Side-chain substitutions in an antibody Fv against a TipAS domain protein

The starting design is an Fv modelled against a TipAS antibiotic-recognition domain-containing protein from an Actinomycetota bacterium.

Target: MQSNYHSSQYQNNYTKEQNQQFTEQFSLITARFQELMLQGLPPTSEEAQAAVKAQYEFTTQFWQPNKEAFKSLAMTYILPTEYSKFYQKLGDGLGQYVYEAICYWSDNNLN

Starting design: VH: EVQLVESGGGLVQPGGSLRLSCAASEIDISKYAMRWVRQAPGKGLEWVSDITSRGTTYYADSVKGRFSISRDNSKNTMYLQMSDLRAEDTAVYYCARASYRPAEGFGVWGQGTTVTVSS VL: DIQMTQSPASLSASVGDRVTISCQASQDITNDLNWYQHKPGRAPKLLIFDASKLQTGVPSRFSGSGSGTHFTLTISSLQPEDIATYYCLQLYKSPVTFGGGTKVEIK

Modelled complex:
């Protein structure tokens, strides 16, 4: 399940303190995307692409996605999943914003 | 109809202060970033300042430390407090929603309010 | 900061003419570019976003093209109501910056 890339895999193999750190790291990355979207900067902007790089580096703590895998993870932000519900609660269109940002970054940085 | 209306412009001496307002109707600005842009006489458009819905502020270098953007969401209004005004601040000041894509809302700007800084 | 250079600074054309306005960025800005129309005493109006996408309600005689560092706005058949100054705006990197404008007049 694409949602398992993210949060649920952390809990099986990690201490409570480690899971709290991962939650904080992810929250900071998500907050950065929200700030950029609310500032009115496009998902292809330099700042948004730097935020994708941070998300990629966070993701590599757990597994190393190739281009299609990272795009598939991002697709869960716009399909009816628990991840898209999470992003919708933070702001209308945030899931779509992050999805577009990741797709652009993946096309230019991954194989 | 969605409208943004600027007010508070006028004539002020160098070193003086002025507060501009941007009142919105038919749209709730609490969810959106808002922007000030100005146009000096005979010049093009220049970005001045942004404020996000969370209250994070951004300023052009030319105004940083002298201008303060704020918002009062209960009044559906954004403000620009201008201090230590200089002749080069003379311009028509526009407010707008900050957005990279109009599909998320609207591409509406206000009609502008004129600030003149003169001895 | 990213510098946006527009050319020409002004132009004069007849009704029905094809008009092309250029905007050059000092670095690659992808397609993160908007075009605005500004008439004196009026609010600026968004015409084109994402370099080439037409805003709802804008006449189809307006079109945008380009990516990277070079962009154009085209008016396929100039109309009297198109008298205005046209500005490009890059949104690729903060601070967002405008071009110097192109004033379009009717002969």
């Amino acid at each position: 399940m694409q949602s398992n890339y993210h949060s649920s895999q952390y809990q099986n193999n990690y201490t409570k303190e480690q899971n709290q750190q991962f939650t904080e790291q992810f929250s900071l990355i998500t907050a950065r995307f929200q700030e950029l979207m609310l500032q009115g900067l496009p998902p292809t902007s330099e700042e948004a692409q730097a935020a994708v790089k941070a998300q990629y580096e966070f993701t590599t703590q757990f597994w190393q996605p190739n281009k299609e895998a990272f795009k598939s993870l991002a697709m869960t932000y716009i399909l009816p999943t628990e991840y898209s519900k999470f992003y919708q609660k933070l702001g209308d269109g945030l899931g779509q914003y992050v999805y577009e940002a990741i797709c652009y970054w993946s096309d230019n940085n991954l194989n | 109809e969605v409208q943004l209306v600027e007010s508070g412009g006028g004539l002020v001496q160098p070193g003086g202060s002025l507060r501009l307002s941007c009142a919105a109707s038919e749209i709730d600005i609490s969810k959106y970033a808002m922007r000030w842009v100005r146009q000096a006489p005979g010049k093009g458009l220049e970005w001045v300042s942004d404020i996000t819905s969370r209250g994070t502020t951004y300023y052009a270098d030319s105004v940083k430390g002298r201008f303060s953007i704020s918002r009062d969401n209960s009044k559906n209004t954004m403000y620009l407090q201008m201090s230590d005004l200089r002749a080069e601040d003379t311009a028509v000041y526009y407010c707008a929603r900050a957005s990279y894509r109009p599909a998320e809302g609207f591409g509406v700007w206000g009609q502008g309010t004129t600030v003149t800084v003169s001895s | 900061d990213i510098q946006m250079t527009q050319s020409p600074a002004s132009l004069s054309a007849s009704v029905g003419d094809r008009v092309t306005i250029s905007c050059q960025a000092s670095q690659d800005i992808t397609n993160d570019l908007n075009w605005y129309q500004h008439k004196p005493g009026r609010a600026p109006k968004l015409l084109i976003f994402d370099a080439s996408k037409l805003q709802t309600g804008v006449p189809s005689r307006f079109s945008g093209s380009g990516s990277g560092t070079h962009f154009t706005l085209t008016i396929s058949s100039l109309q009297p109501e198109d008298i205005a100054t046209y500005y490009c705006l890059q949104l690729y990197k903060s601070p967002v910056t405008f071009g110097g404008g192109t004033k379009v007049e009717i002969k």

Binder residues are marked HC (heavy chain) or LC (light chain), and unmarked residues belong to the target. Numbering runs sequentially along each chain. Every structure and effect described here comes from computer prediction, with nothing measured.

The Fv straddles a target loop, Gly40 to Ser45, and its flanking helices. The HC meets Gln34, Glu35 and Gln39, lays HC Tyr100 along the loop, and pairs HC Arg101 with Glu100. The LC covers Pro42, Thr44 through Glu47, and Tyr104. Each step modifies the parent, the best design so far.

1. HC Ser53 to Tyr and HC Tyr58 to Asn. The serine grazes Leu38, while the tyrosine hydrogen-bonds to Glu35 and rests on Gln39. The variant is predicted to bind much more weakly. No reliable pose emerges, but asparagine may be too short to serve both partners.

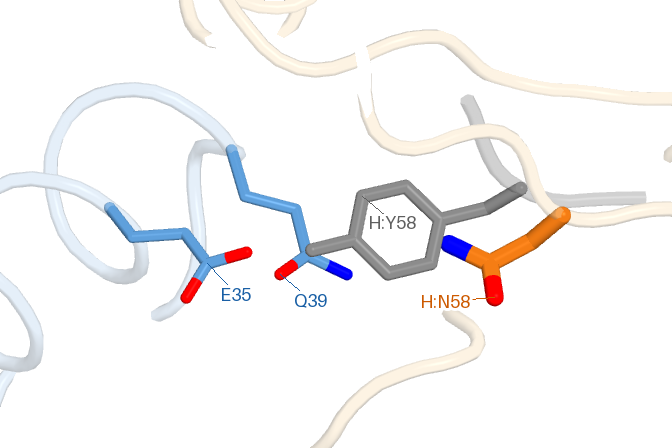
HC Tyr58 to Asn near Glu35 and Gln39, overlaid on the parent's pose, with the old side chain gray, the new one orange and target residues blue. Only one of the repeated predictions is pictured each time, with dashes for its possible hydrogen bonds; some don't hold up in repeat predictions, and the text doesn't count them.

2. HC Ala33 to Ser and LC Leu91 to Ile. The old residues lie against Gln39 and Pro42, respectively. This design is expected to be a stronger binder and becomes the parent. Both contacts survive, and the serine adds a hydrogen bond to the Leu38 backbone. That bond is a plausible source of the gain, though the isoleucine may contribute.

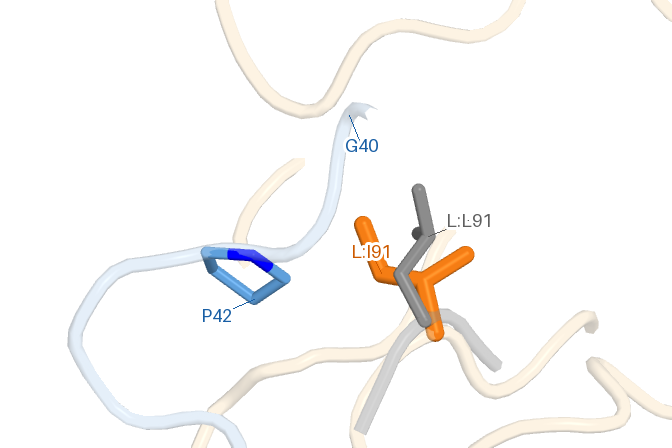
LC Leu91 to Ile beside Gly40 and Pro42.

3. HC Ser53 to Trp, HC Arg54 to Phe and HC Tyr58 to Glu. HC Ser53 brushes Leu38, HC Arg54 bonds to Gln34 and leans on Leu38, and HC Tyr58 bonds to Glu35 and Gln39. A much weaker binder is expected, with no dependable pose. Phenylalanine cannot replace arginine's hydrogen bond, and glutamate may repel Glu35.

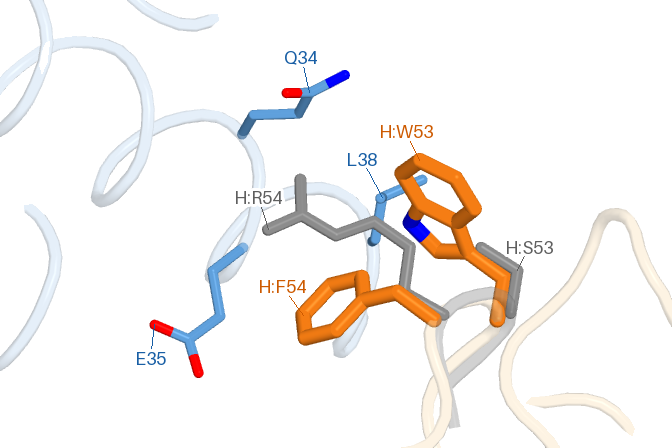
HC Arg54 to Phe and HC Ser53 to Trp near Gln34, Glu35 and Leu38, overlaid on the parent's pose.

4. HC Ser33 to Tyr, HC Tyr58 to Leu and LC Ile91 to Trp. These positions hold the Leu38 backbone and Gln39, Glu35 and Gln39, and Pro42, respectively. The variant is predicted to bind far more weakly, and its placement is uncertain. Two large rings may crowd close contacts, while leucine offers no hydrogen bond.

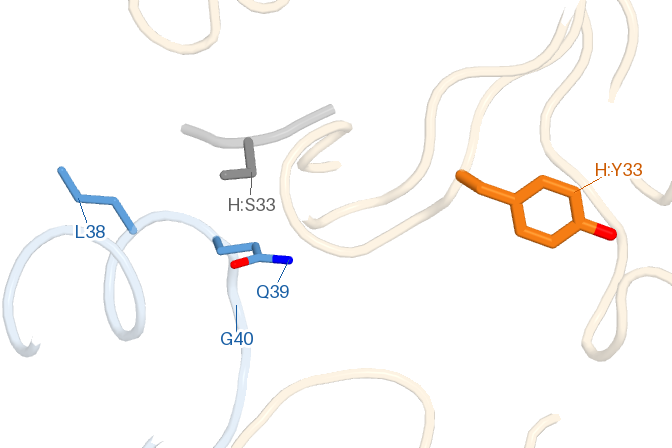
HC Ser33 to Tyr near Leu38, Gln39 and Gly40, overlaid on the parent's pose.

5. LC Thr30 to Ile and LC Asp32 to Asn. The threonine touches Tyr104, and the aspartate sits on Pro42 and bonds to Thr44. The pair is predicted to bind much more tightly and is carried forward. Isoleucine keeps the Tyr104 contact, and asparagine adds packing and a backbone hydrogen bond at Thr44. HC Arg54 trades Gln34 and Leu38 for a salt bridge to Glu35, which loses its bond to HC Tyr58. A greasier partner for Tyr104 and less negative charge facing an acidic target could both help.

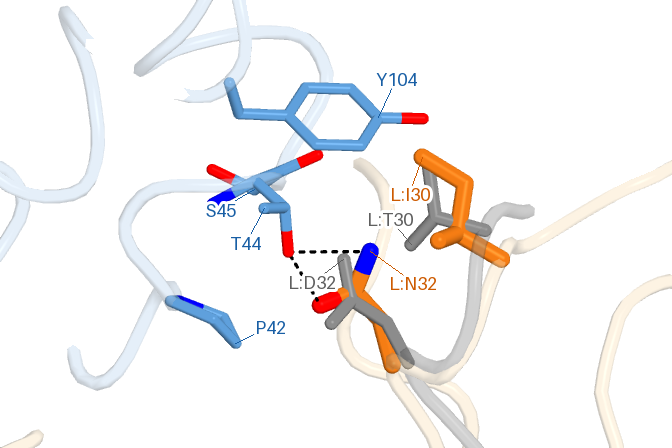
LC Asp32 to Asn and LC Thr30 to Ile with Pro42, Thr44, Ser45 and Tyr104.

6. HC Lys31 to Trp and LC Asn32 to His. The lysine skims Leu38, while the asparagine contacts Pro42 and bonds twice to Thr44. The result is expected to be a far weaker binder. Without a trustworthy pose, either added ring could be responsible.

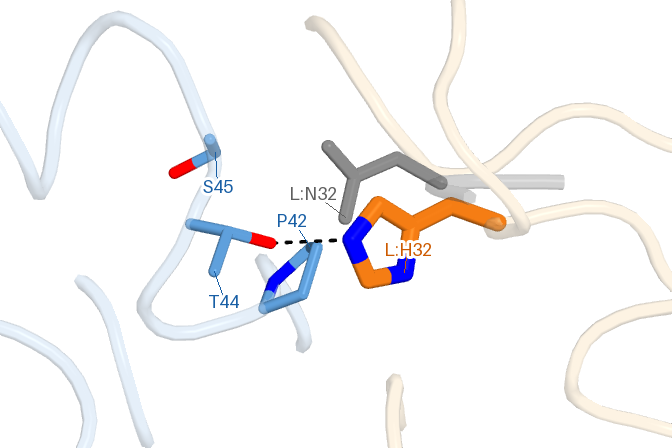
LC Asn32 to His beside Pro42, Thr44 and Ser45.

7. LC Ile91 to Asp and LC Lys93 to Asn. Isoleucine covers Pro42, and lysine forms a salt bridge with Glu46. This variant is predicted to bind much more weakly and finds no convincing pose. Placing a carboxylate against proline while giving up the salt bridge is probably costly.

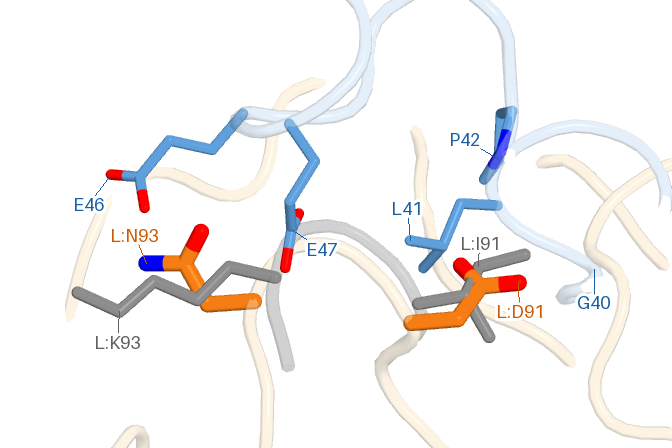
LC Lys93 to Asn and LC Ile91 to Asp near Pro42, Glu46 and Glu47, overlaid on the parent's pose.

8. HC Thr57 to Ile, LC Ile30 to Thr and LC Asn32 to His. HC Thr57 has no lasting contact, while the LC pair holds Tyr104, Pro42 and Thr44. A much weaker binder is expected, and the pose is unresolved. Losing both side chains gained in step 5 is the likeliest cause.

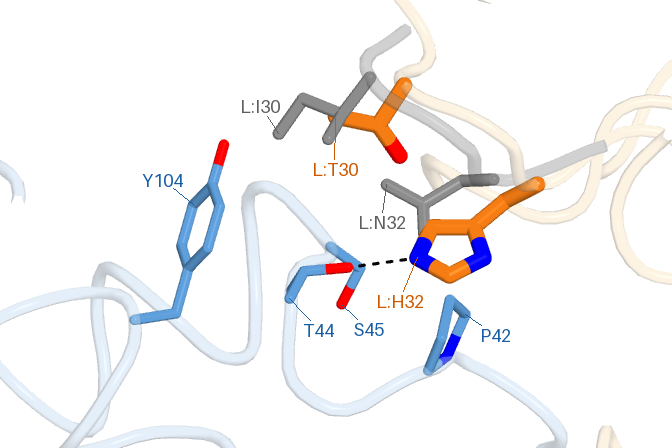
LC Asn32 to His and LC Ile30 to Thr with Pro42, Thr44 and Tyr104.

9. HC Ser33 to Ala, HC Arg54 to Ser and LC Asn32 to His. The old residues make polar contacts with Leu38, Glu35 and Thr44, respectively. The design is predicted to bind far more weakly, with no reliable placement. Disturbing three anchors together may be too much, but their shares cannot be separated.

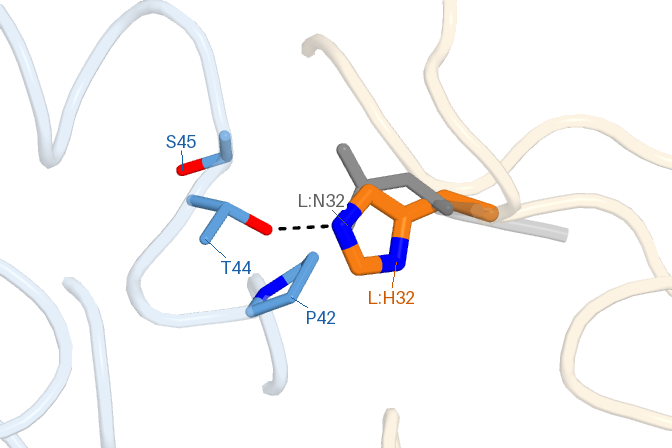
LC Asn32 to His near Pro42, Thr44 and Ser45.

10. HC Ala98 to Val and LC Asn32 to His. Alanine lies against Gln39, and asparagine against Pro42 and Thr44. The pair is expected to be a weaker binder. Valine only grazes Leu38 through Gly40, and nearby HC contacts rearrange. Histidine keeps Pro42 and one Thr44 bond but loses the backbone bond, perhaps because its ring fits less well than an amide.

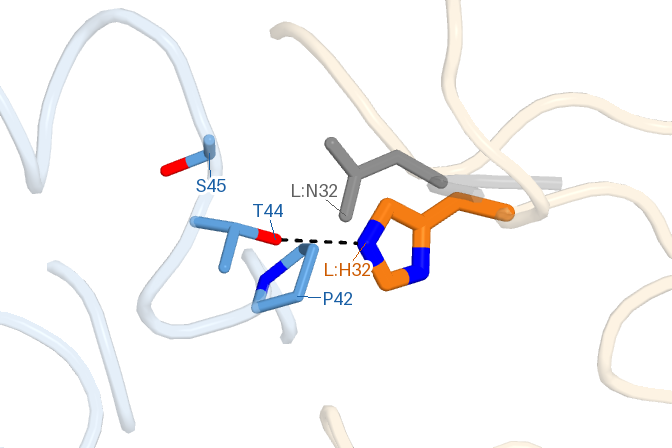
LC Asn32 to His facing Pro42, Thr44 and Ser45.

11. HC Ile29 to Leu, HC Ala98 to Val and LC Asn31 to Lys. HC Ile29 makes no persistent contact, HC Ala98 meets Gln39, and LC Asn31 brushes Thr44. This combination is predicted to bind more tightly and becomes the parent. Neither leucine nor lysine holds the target, and valine touches it only lightly. HC Thr52 now rests on Leu38 and HC Arg54 on Gln34, but step 10 shows the same shifts, so contacts do not explain the gain. The shared valine does point toward histidine as that step's liability.

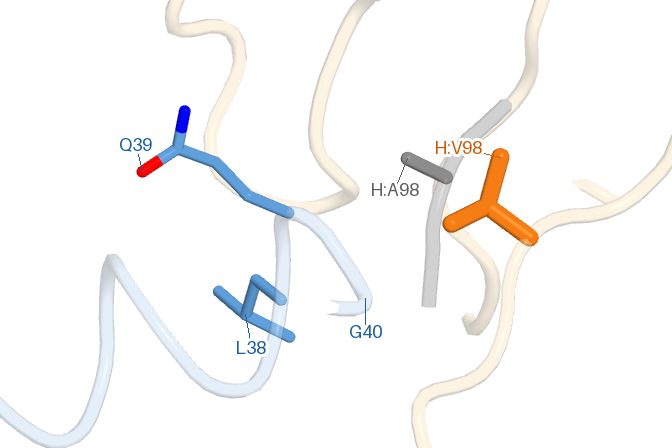
HC Ala98 to Val beside Leu38, Gln39 and Gly40.

12. HC Asp28 to Thr, HC Tyr58 to Lys and LC Val96 to Ile. HC Asp28 has no steady partner, HC Tyr58 again bonds to Glu35 and rests on Gln39, and LC Val96 skims Leu41. The variant is expected to be a much weaker binder. None of the new residues holds the target. Lysine does not pair with Glu35, suggesting that charge alone cannot replace the tyrosine's ring and hydroxyl.

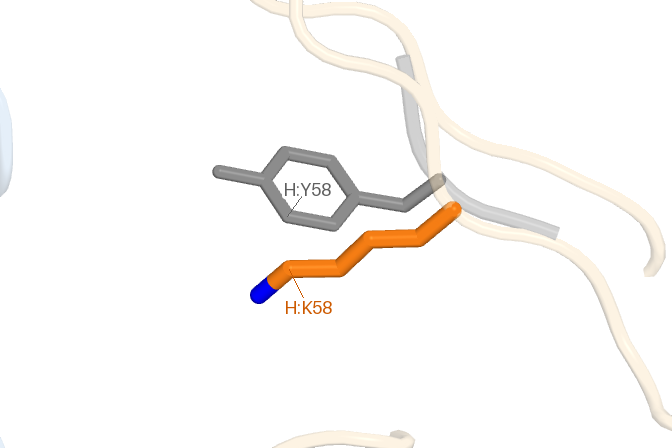
HC Tyr58 to Lys, with the parent overlaid on the new pose and no target residue near enough to draw.

13. HC Thr56 to Ala and HC Tyr100 to Gly. Threonine touches Glu35, while tyrosine spans Met37, Gly40 through Pro43, and Tyr97. The design is predicted to bind more weakly. Alanine hardly reaches Glu35, and glycine makes no stable contact. The lost aromatic packing probably dominates, although LC Ser94 gains a bond to Glu47.

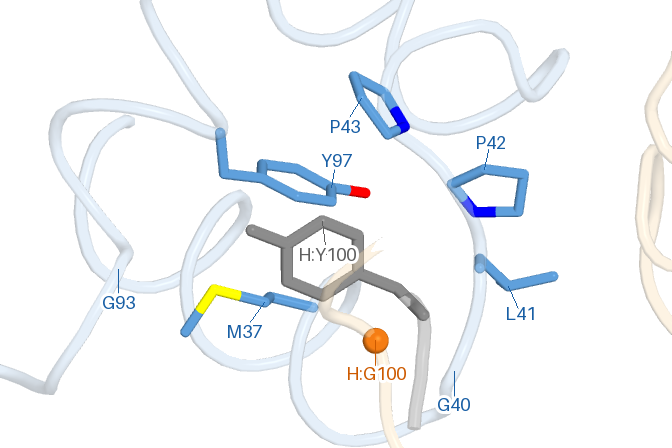
HC Tyr100 to Gly with Met37, Gly40 through Pro43, and Tyr97.

14. HC Ser99 to Asp, HC Tyr100 to Asp and HC Arg101 to Gly. Serine grazes Gly40, tyrosine covers the Met37 to Tyr97 patch, and arginine no longer has a steady partner. A far weaker binder is expected, with no credible pose. Two carboxylates likely suit this largely nonpolar patch poorly.

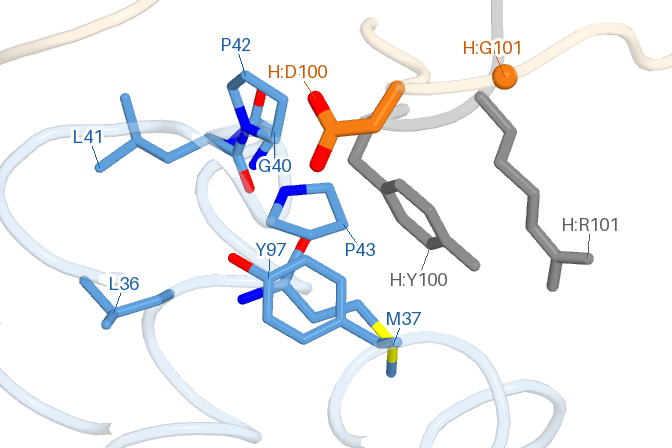
HC Tyr100 to Asp and HC Arg101 to Gly near Met37, Pro42 and Tyr97, overlaid on the parent's pose.

15. HC Asp50 to Trp and LC Tyr92 to Arg. Aspartate just reaches Gln39, while tyrosine lies on Ser45 and Glu46, with a backbone bond to the latter. The pair is predicted to bind much more weakly. Arginine keeps those contacts and adds a bond to the Thr44 backbone, so its contacts do not explain the loss. Tryptophan's bulk may displace the HC, since HC Thr52 and HC Arg54 leave Leu38.

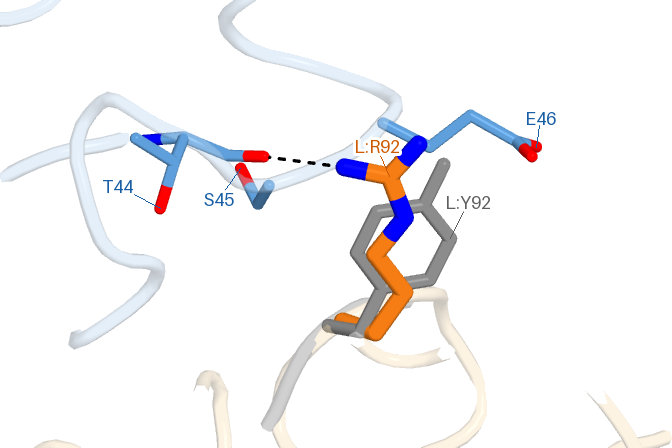
LC Tyr92 to Arg beside Thr44, Ser45 and Glu46.

16. HC Asp50 to Ser, HC Tyr100 to Phe and LC Val96 to Thr. HC Asp50 and LC Val96 lightly touch Gln39 and Leu41, respectively, and HC Tyr100 lines the loop. This is expected to be a much weaker binder. Phenylalanine keeps most of the packing but loses Leu41 and Pro42, and serine leaves Gln39. Because the glycine variant in step 13 suffers less, the other substitutions probably share the cost.

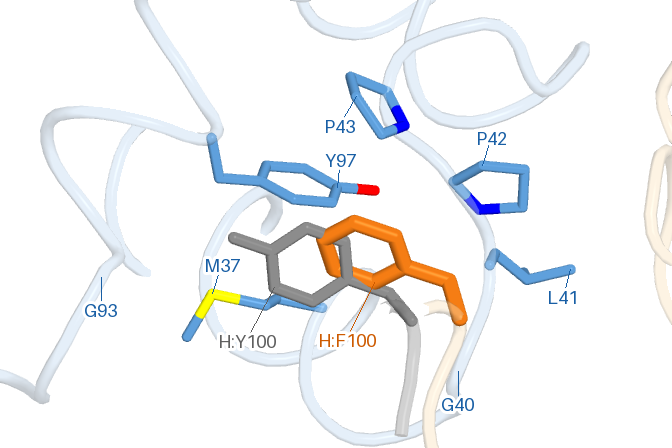
HC Tyr100 to Phe with Met37, Gly40 through Pro43, and Tyr97.

17. HC Tyr58 to Lys, HC Ser99 to Leu and LC Asn32 to His. The old residues meet Glu35 and Gln39, Gly40 (faintly), and Pro42 and Thr44, respectively. The variant is predicted to bind far more weakly. Histidine preserves the parent's contacts, but lysine only skims Gln39, leucine holds nothing, and HC Tyr100 slips off Met37. Losing HC Tyr58 is again a plausible cause.

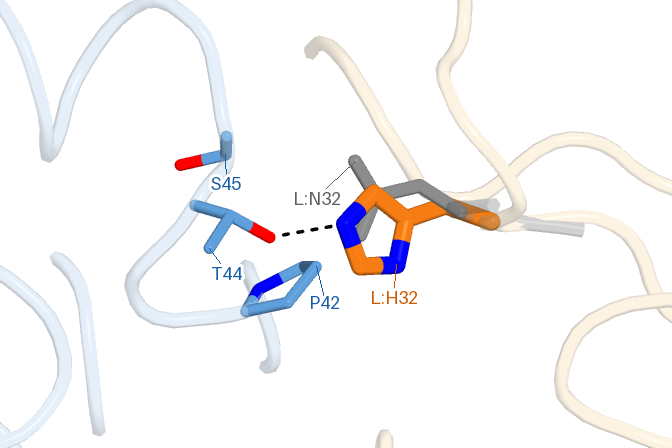
LC Asn32 to His next to Pro42, Thr44 and Ser45.

The best design overall comes from step 11. It has a confidently modelled interface and is predicted to bind much more tightly than the starting design. It carries HC Leu29, HC Ser33, HC Val98, LC Ile30, LC Lys31, LC Asn32 and LC Ile91.

Final design: VH: EVQLVESGGGLVQPGGSLRLSCAASEIDLSKYSMRWVRQAPGKGLEWVSDITSRGTTYYADSVKGRFSISRDNSKNTMYLQMSDLRAEDTAVYYCARVSYRPAEGFGVWGQGTTVTVSS VL: DIQMTQSPASLSASVGDRVTISCQASQDIIKNLNWYQHKPGRAPKLLIFDASKLQTGVPSRFSGSGSGTHFTLTISSLQPEDIATYYCLQIYKSPVTFGGGTKVEIK

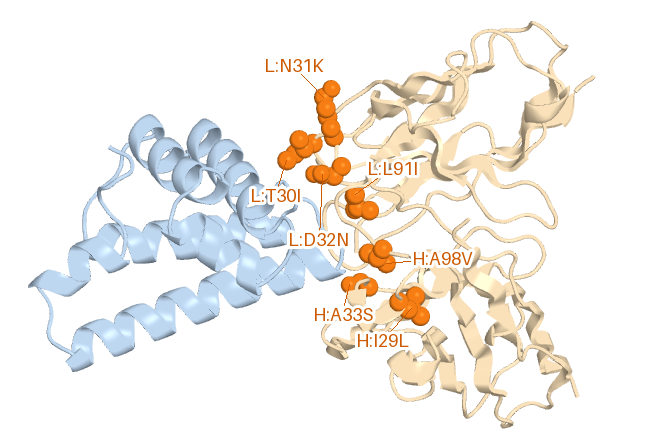
The final complex, with the target pale blue, the binder pale orange and side chains that differ from the start as orange spheres.

The predictions favor a binder that holds the Gly40 to Ser45 loop from both sides. They favor tyrosine at HC 100 for broad packing and at HC 58 for Glu35 and Gln39, a small hydroxyl at HC 33 for the Leu38 backbone, and arginine at HC 54 along Gln34 and Leu38. On the LC, they favor isoleucines at 30 and 91 for Tyr104 and Pro42, a neutral amide at 32 for Thr44, and tyrosine at 92 and lysine at 93 for Glu46.

They disfavor new large rings at close or marginal contacts, added carboxylates facing the loop or Glu35, histidine at LC 32, and replacing HC Asp50 despite its slight contact. Every step changes several residues, so these single-position preferences remain inferences.